Q: The target is anaerobic ribonucleoside-triphosphate reductase-activating protein from Oscillospiraceae: MECNICLMDITYSSSVDGTGFRDVLFVAGCPHRCEGCHNPKTWDFNAGKKVNCDEIFLNLNKSSITNVTFSGGEPFCQAEALLYLARRIKKETKKTIWIYSGYLFEEIILDKIKLNLLKECDVLVDGKFEKDKKGLNLKFKGSENQRIIDIKKSLKENKVILF

The starting design is a 91-residue minibinder: GETREEYIRRIERYAERMIYYLQRGDFDRAREVLHQLFYRARFRNRRARRLYRRLDRLLDNKGGYNRNDRRYLQEASRYLKQLIEYAIAQR

How does it sit?

A: All structures and binding effects here are computed, not measured. Binder helices 1 and 4 lie against target loops. On helix 1, Q23 hydrogen-bonds to the backbone of target S15, G18 and G20, while I19 rests on target G20 and F21. Helix 4 covers target V16, F21 and I65.

Q: What does the first step, I19V+S77G+I88M, do?

A: Predicted affinity rises, making this the parent sequence. V19 still meets target G20 and F21, and M88 only grazes target S64 and I65. G77 loses serine's hydrogen bond to target S15, but L73's backbone gains one, and R70 forms a salt bridge with target D17. Glycine may let helix 4 settle closer, though no mutation is isolated.

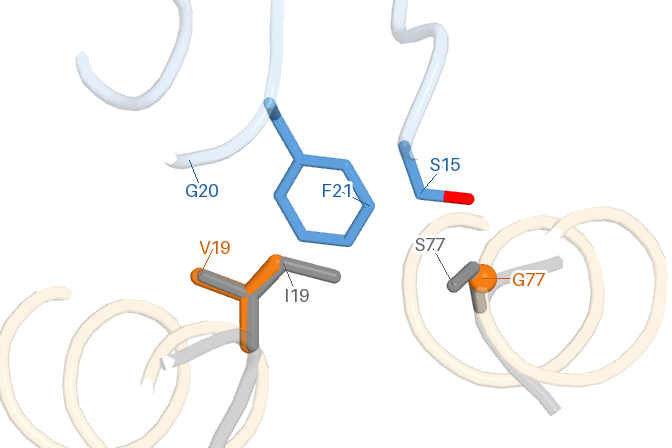
I19V+S77G near target S15, G20 and F21, with old side chains gray, new ones orange and target residues blue. Only one of the repeated predictions is pictured each time, with dashes for its possible hydrogen bonds; the text goes by what most predictions agree on, which may be fewer bonds.

Q: And Q23N+I84L?

A: It ranks far lower, with no reliable placement. Asparagine keeps the amide but is one carbon shorter, perhaps too short to reach the target backbone. The change at 84, beside target I65, could also contribute.

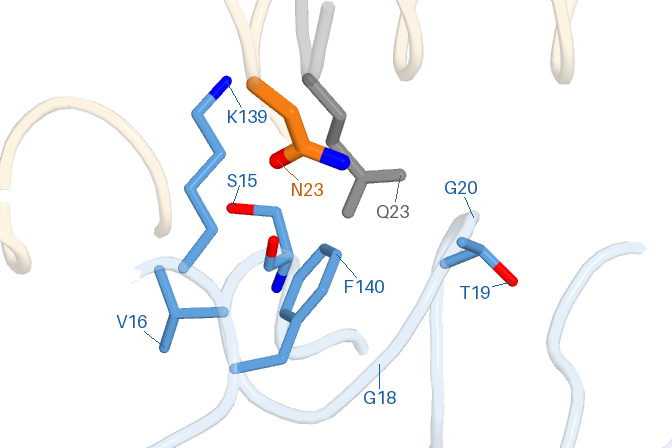
Q23N beside target S15, G18 and G20.

Q: How does A15L+V19I+Q74D fare?

A: It is much less likely to bind, by the model, and its position is uncertain. I19 merely restores the starting residue. Leucine might crowd target I65, while aspartate replaces a glutamine lying on target V16 and might repel target D17.

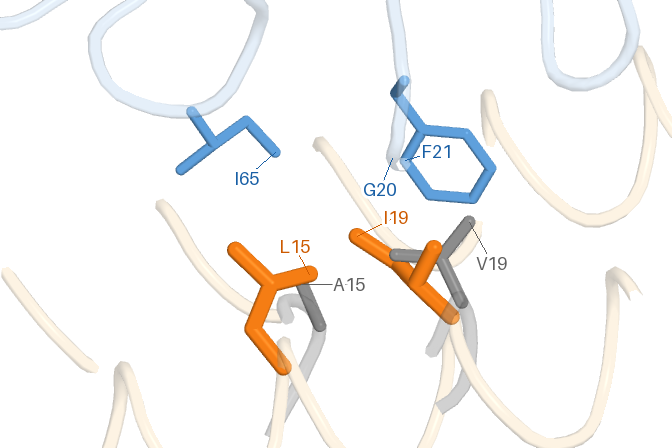
V19I+A15L with target G20, F21 and I65.

Q: What about K81A+I84V, on helix 4?

A: The pair ranks better and is carried forward. A81 gives up lysine's contacts with target S13 and I65 but keeps target F21. V84 now nestles against target I65, which isoleucine only brushed. Compact nonpolar side chains may suit this hydrophobic patch.

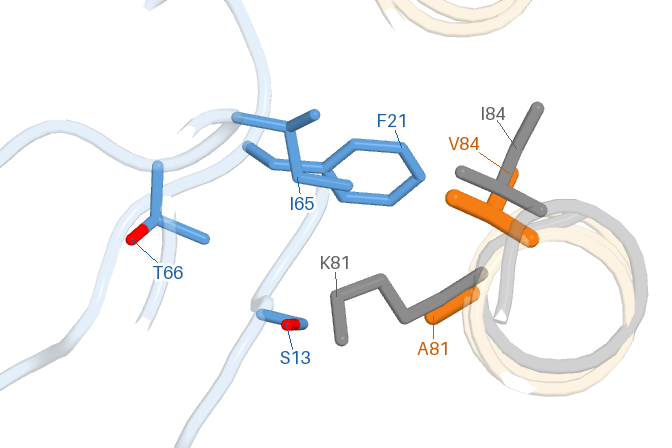
K81A+I84V near target S13, F21 and I65.

Q: What follows from E12L+N68S+V84M?

A: Predicted affinity falls sharply, and no convincing complex forms. Leucine cannot make E12's side-chain hydrogen bond to target S64, serine may lose N68's contact with target N137, and methionine may crowd target I65.

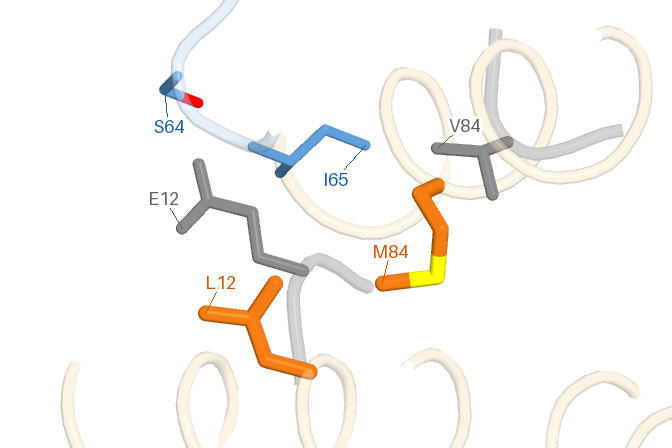
E12L+V84M beside target S64 and I65.

Q: And E12R+A15M+L73M?

A: This step ranks far worse. R12 still hydrogen-bonds to target S64, M15 adds target F21, and M73 retains leucine's contacts with target S15 and V16. Binder N68 loses target N137, but the contacts hardly explain so large a drop.

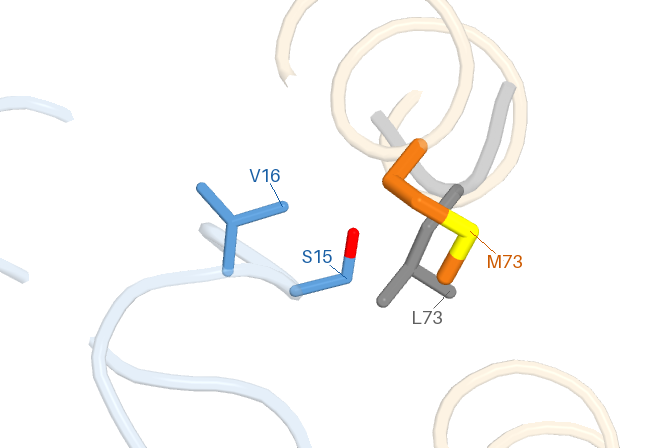
L73M with target S15 and V16.

Q: What happens with V19L+L73M+A81P?

A: It is predicted to be very damaging, leaving no dependable binding mode. Proline lacks a backbone amide hydrogen and could distort helix 4 where A81 meets target F21, though the other mutations may share the blame.

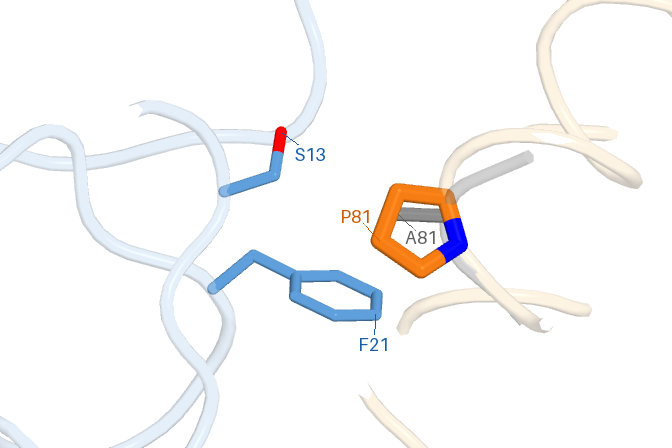
A81P, overlaid on the earlier design's pose, near target S13 and F21.

Q: How about E12R+G25S+A81V?

A: Predicted affinity falls steeply. V81 reaches target S13 and I65 as well as F21, so extra contact is no guarantee of improvement. R12 bonds to the backbone of target S64 but leaves target I65. Loop residue S25, like glycine, only skims target K139.

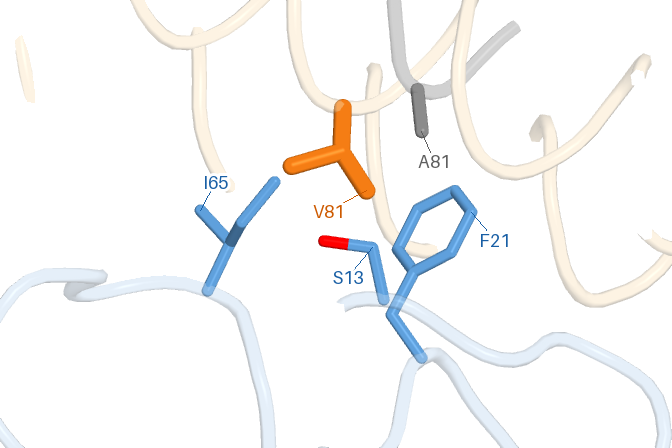
A81V among target S13, F21 and I65.

Q: What does R24D+N68Y+R78Q do?

A: It ranks higher and becomes the parent sequence. Loop residue 68 touched only target N137, whereas tyrosine's broad ring also covers target L138 and K139. On helix 4, Q78 hydrogen-bonds to the backbone of target Y12 and S13, where arginine had no lasting contact. Position 24 still has none. Either gain could be responsible.

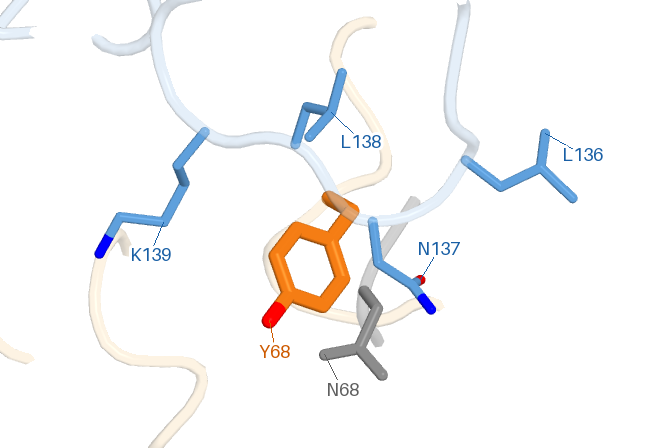
N68Y alongside target N137, L138 and K139.

Q: And E12K+A15G, on helix 1?

A: The pair is predicted to be tolerated, ranking about the same, so the parent sequence stays. K12 preserves the hydrogen bond to target S64, whose hydroxyl can partner either charge. G15 loses target I65, but binder E85 and M88 pick it up, perhaps compensating.

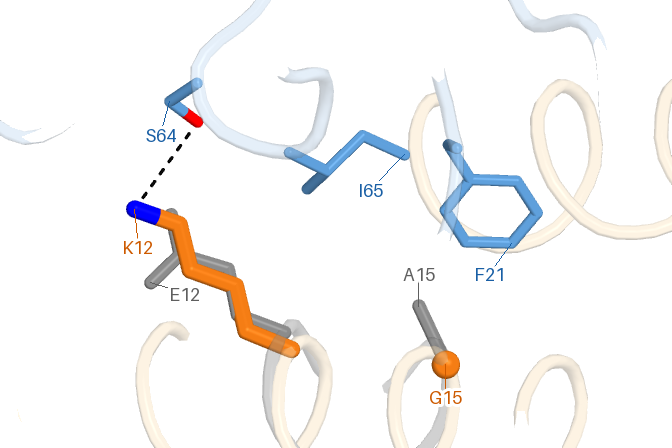
E12K+A15G near target F21, S64 and I65.

Q: What comes of R70Y+G77N?

A: Binding becomes far less likely, by the model, with no clear docking position. Tyrosine cannot reproduce R70's salt bridge to target D17, and asparagine adds bulk where glycine may allow a close approach to target S15.

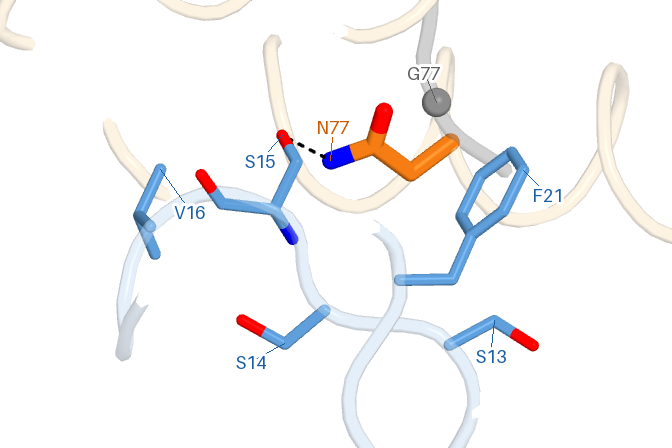
G77N beside target S15, V16 and F21.

Q: How does V19L+R70M compare?

A: It ranks much lower. L19 keeps valine's partners, target G20 and F21, but uncharged M70 loses both the salt bridge to target D17 and the hydrogen bond to target V16's backbone. Binder E12 also leaves target S64 and I65. These polar losses plausibly matter.

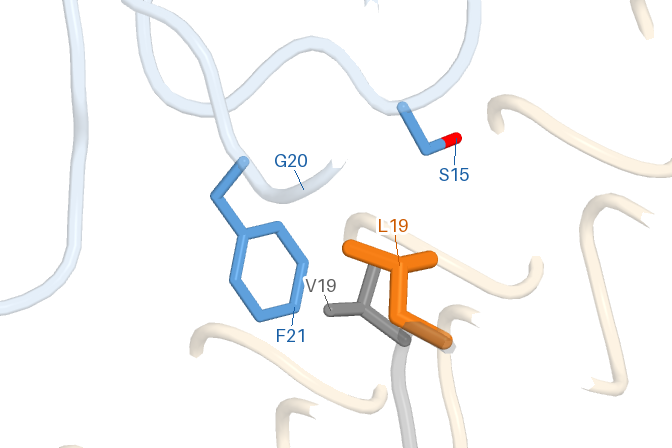
V19L with target S15, G20 and F21.

Q: What about I8V+E16F+L73K?

A: Predicted affinity falls a long way. Position 8 stays off the interface, and F16 gains contact with target I65. K73 keeps its backbone bond to target S15 but loses leucine's packing against target V16. Binder Q23 and Y68 also let go of target K139.

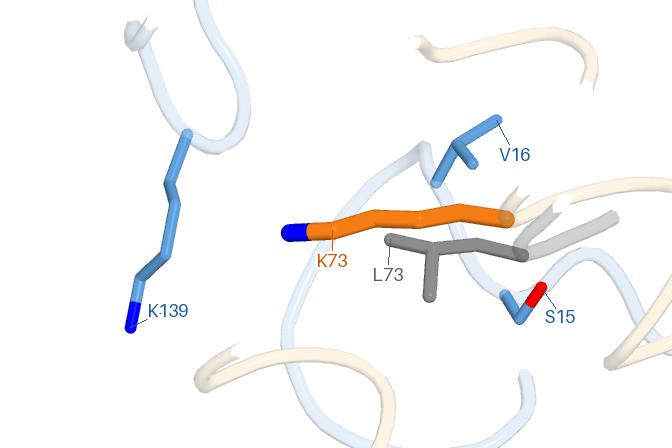
L73K near target S15, V16 and K139.

Q: And Q23R+R70N?

A: This ranks far worse and cannot be placed with confidence. Arginine is probably too large for Q23's niche along the target backbone, while asparagine lacks R70's reach and charge for target D17.

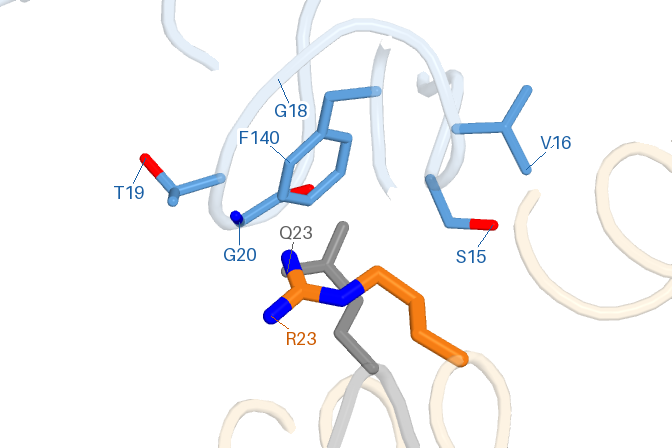
Q23R among target S15, G18, T19, G20 and F140.

Q: Where does E12K+M18A+L73K land?

A: About level with the parent sequence, which is retained. K12 holds target S64 and I65, and position 18 remains outside the interface. K73 again loses target V16. New contacts may offset that: binder D24 pairs with target K139, and binder E85 meets target S63 and I65.

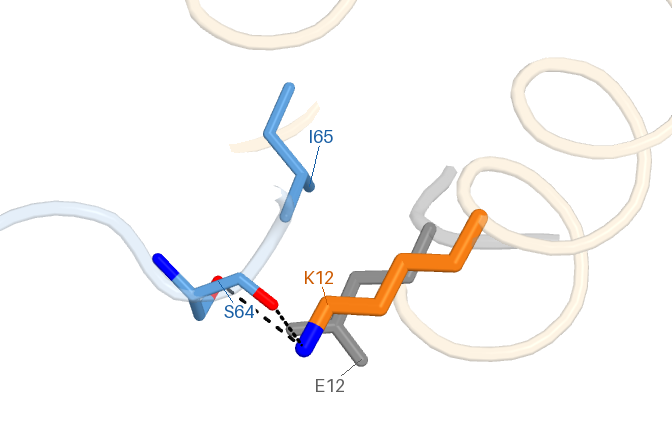
E12K beside target S64 and I65.

Q: What is the effect of V19W+Y68Q?

A: It is predicted to be strongly damaging. Tryptophan extends to target T19 and F140, but binder Q23 loses its bond to target G18 and binder E12 detaches, suggesting that the ring displaces helix 1. Q68 retains only a glancing contact with target N137.

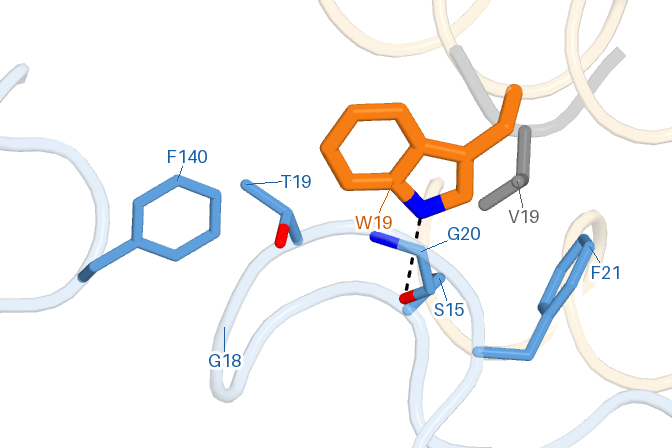
V19W with target T19, G20, F21 and F140.

Q: And E12L+L73I+G77R?

A: The design is much less likely to bind, by the model, and finds no trustworthy orientation. Arginine may not fit beside target S15 and F21. Leucine also removes a hydrogen-bonding partner for target S64, and isoleucine could alter packing against target V16.

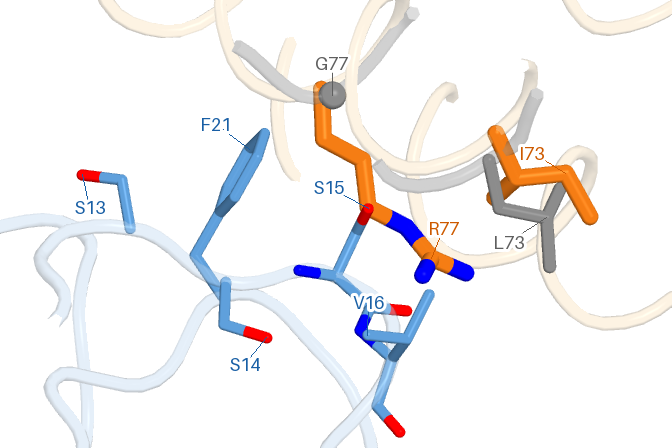
G77R+L73I, overlaid on the earlier design's pose, near target S15, V16 and F21.

Q: How does E12K+R31A+L73K do?

A: It ranks worse. K12 keeps target S64 and I65, while K73 loses target V16 and Y68 loses target L138 and K139. Position 31, on helix 2, has no persistent target contact either way. Binder E85 lacks the gains seen with E12K+M18A+L73K, which might explain the difference.

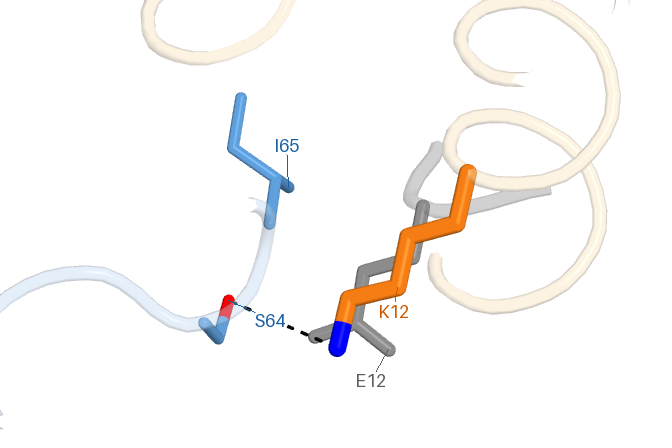
E12K with target S64 and I65.

Q: Which design ranks best overall?

A: The one carrying I19V+R24D+N68Y+S77G+R78Q+K81A+I84V+I88M. It ranks far better than the start, and its predicted interface is confident: GETREEYIRRIERYAERMVYYLQDGDFDRAREVLHQLFYRARFRNRRARRLYRRLDRLLDNKGGYNRYDRRYLQEAGQYLAQLVEYAMAQR

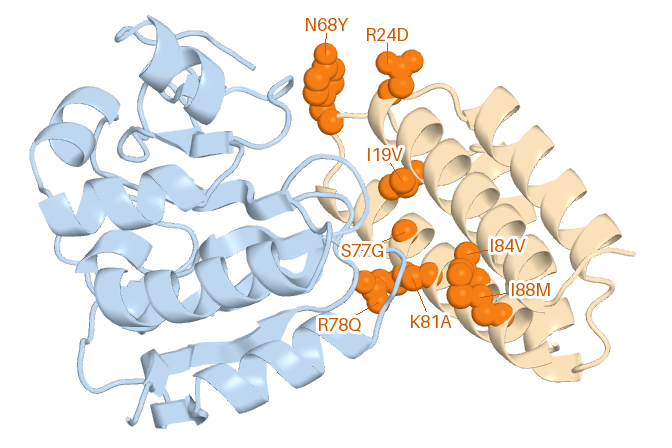
The final complex, with the target pale blue, the binder pale orange and side chains that differ from the start as orange spheres.

Q: So what does this target want from a binder?

A: The predictions favor polar side chains that reach its loops: Q23 and Q78 for the target backbone, R70 for target D17, and glutamate or possibly lysine at 12 for target S64. They favor compact V19, A81 and V84, alongside L80, over target F21 and I65, glycine at 77, and Y68's ring along target N137 to K139. L73 covers target V16, though one variant loses that contact at little predicted cost.

They disfavor replacing Q23 or R70, enlarging 15, 19, 77 or 81, putting leucine or arginine at 12, and placing proline within helix 4. Every step combines mutations, so each single-position preference remains an inference.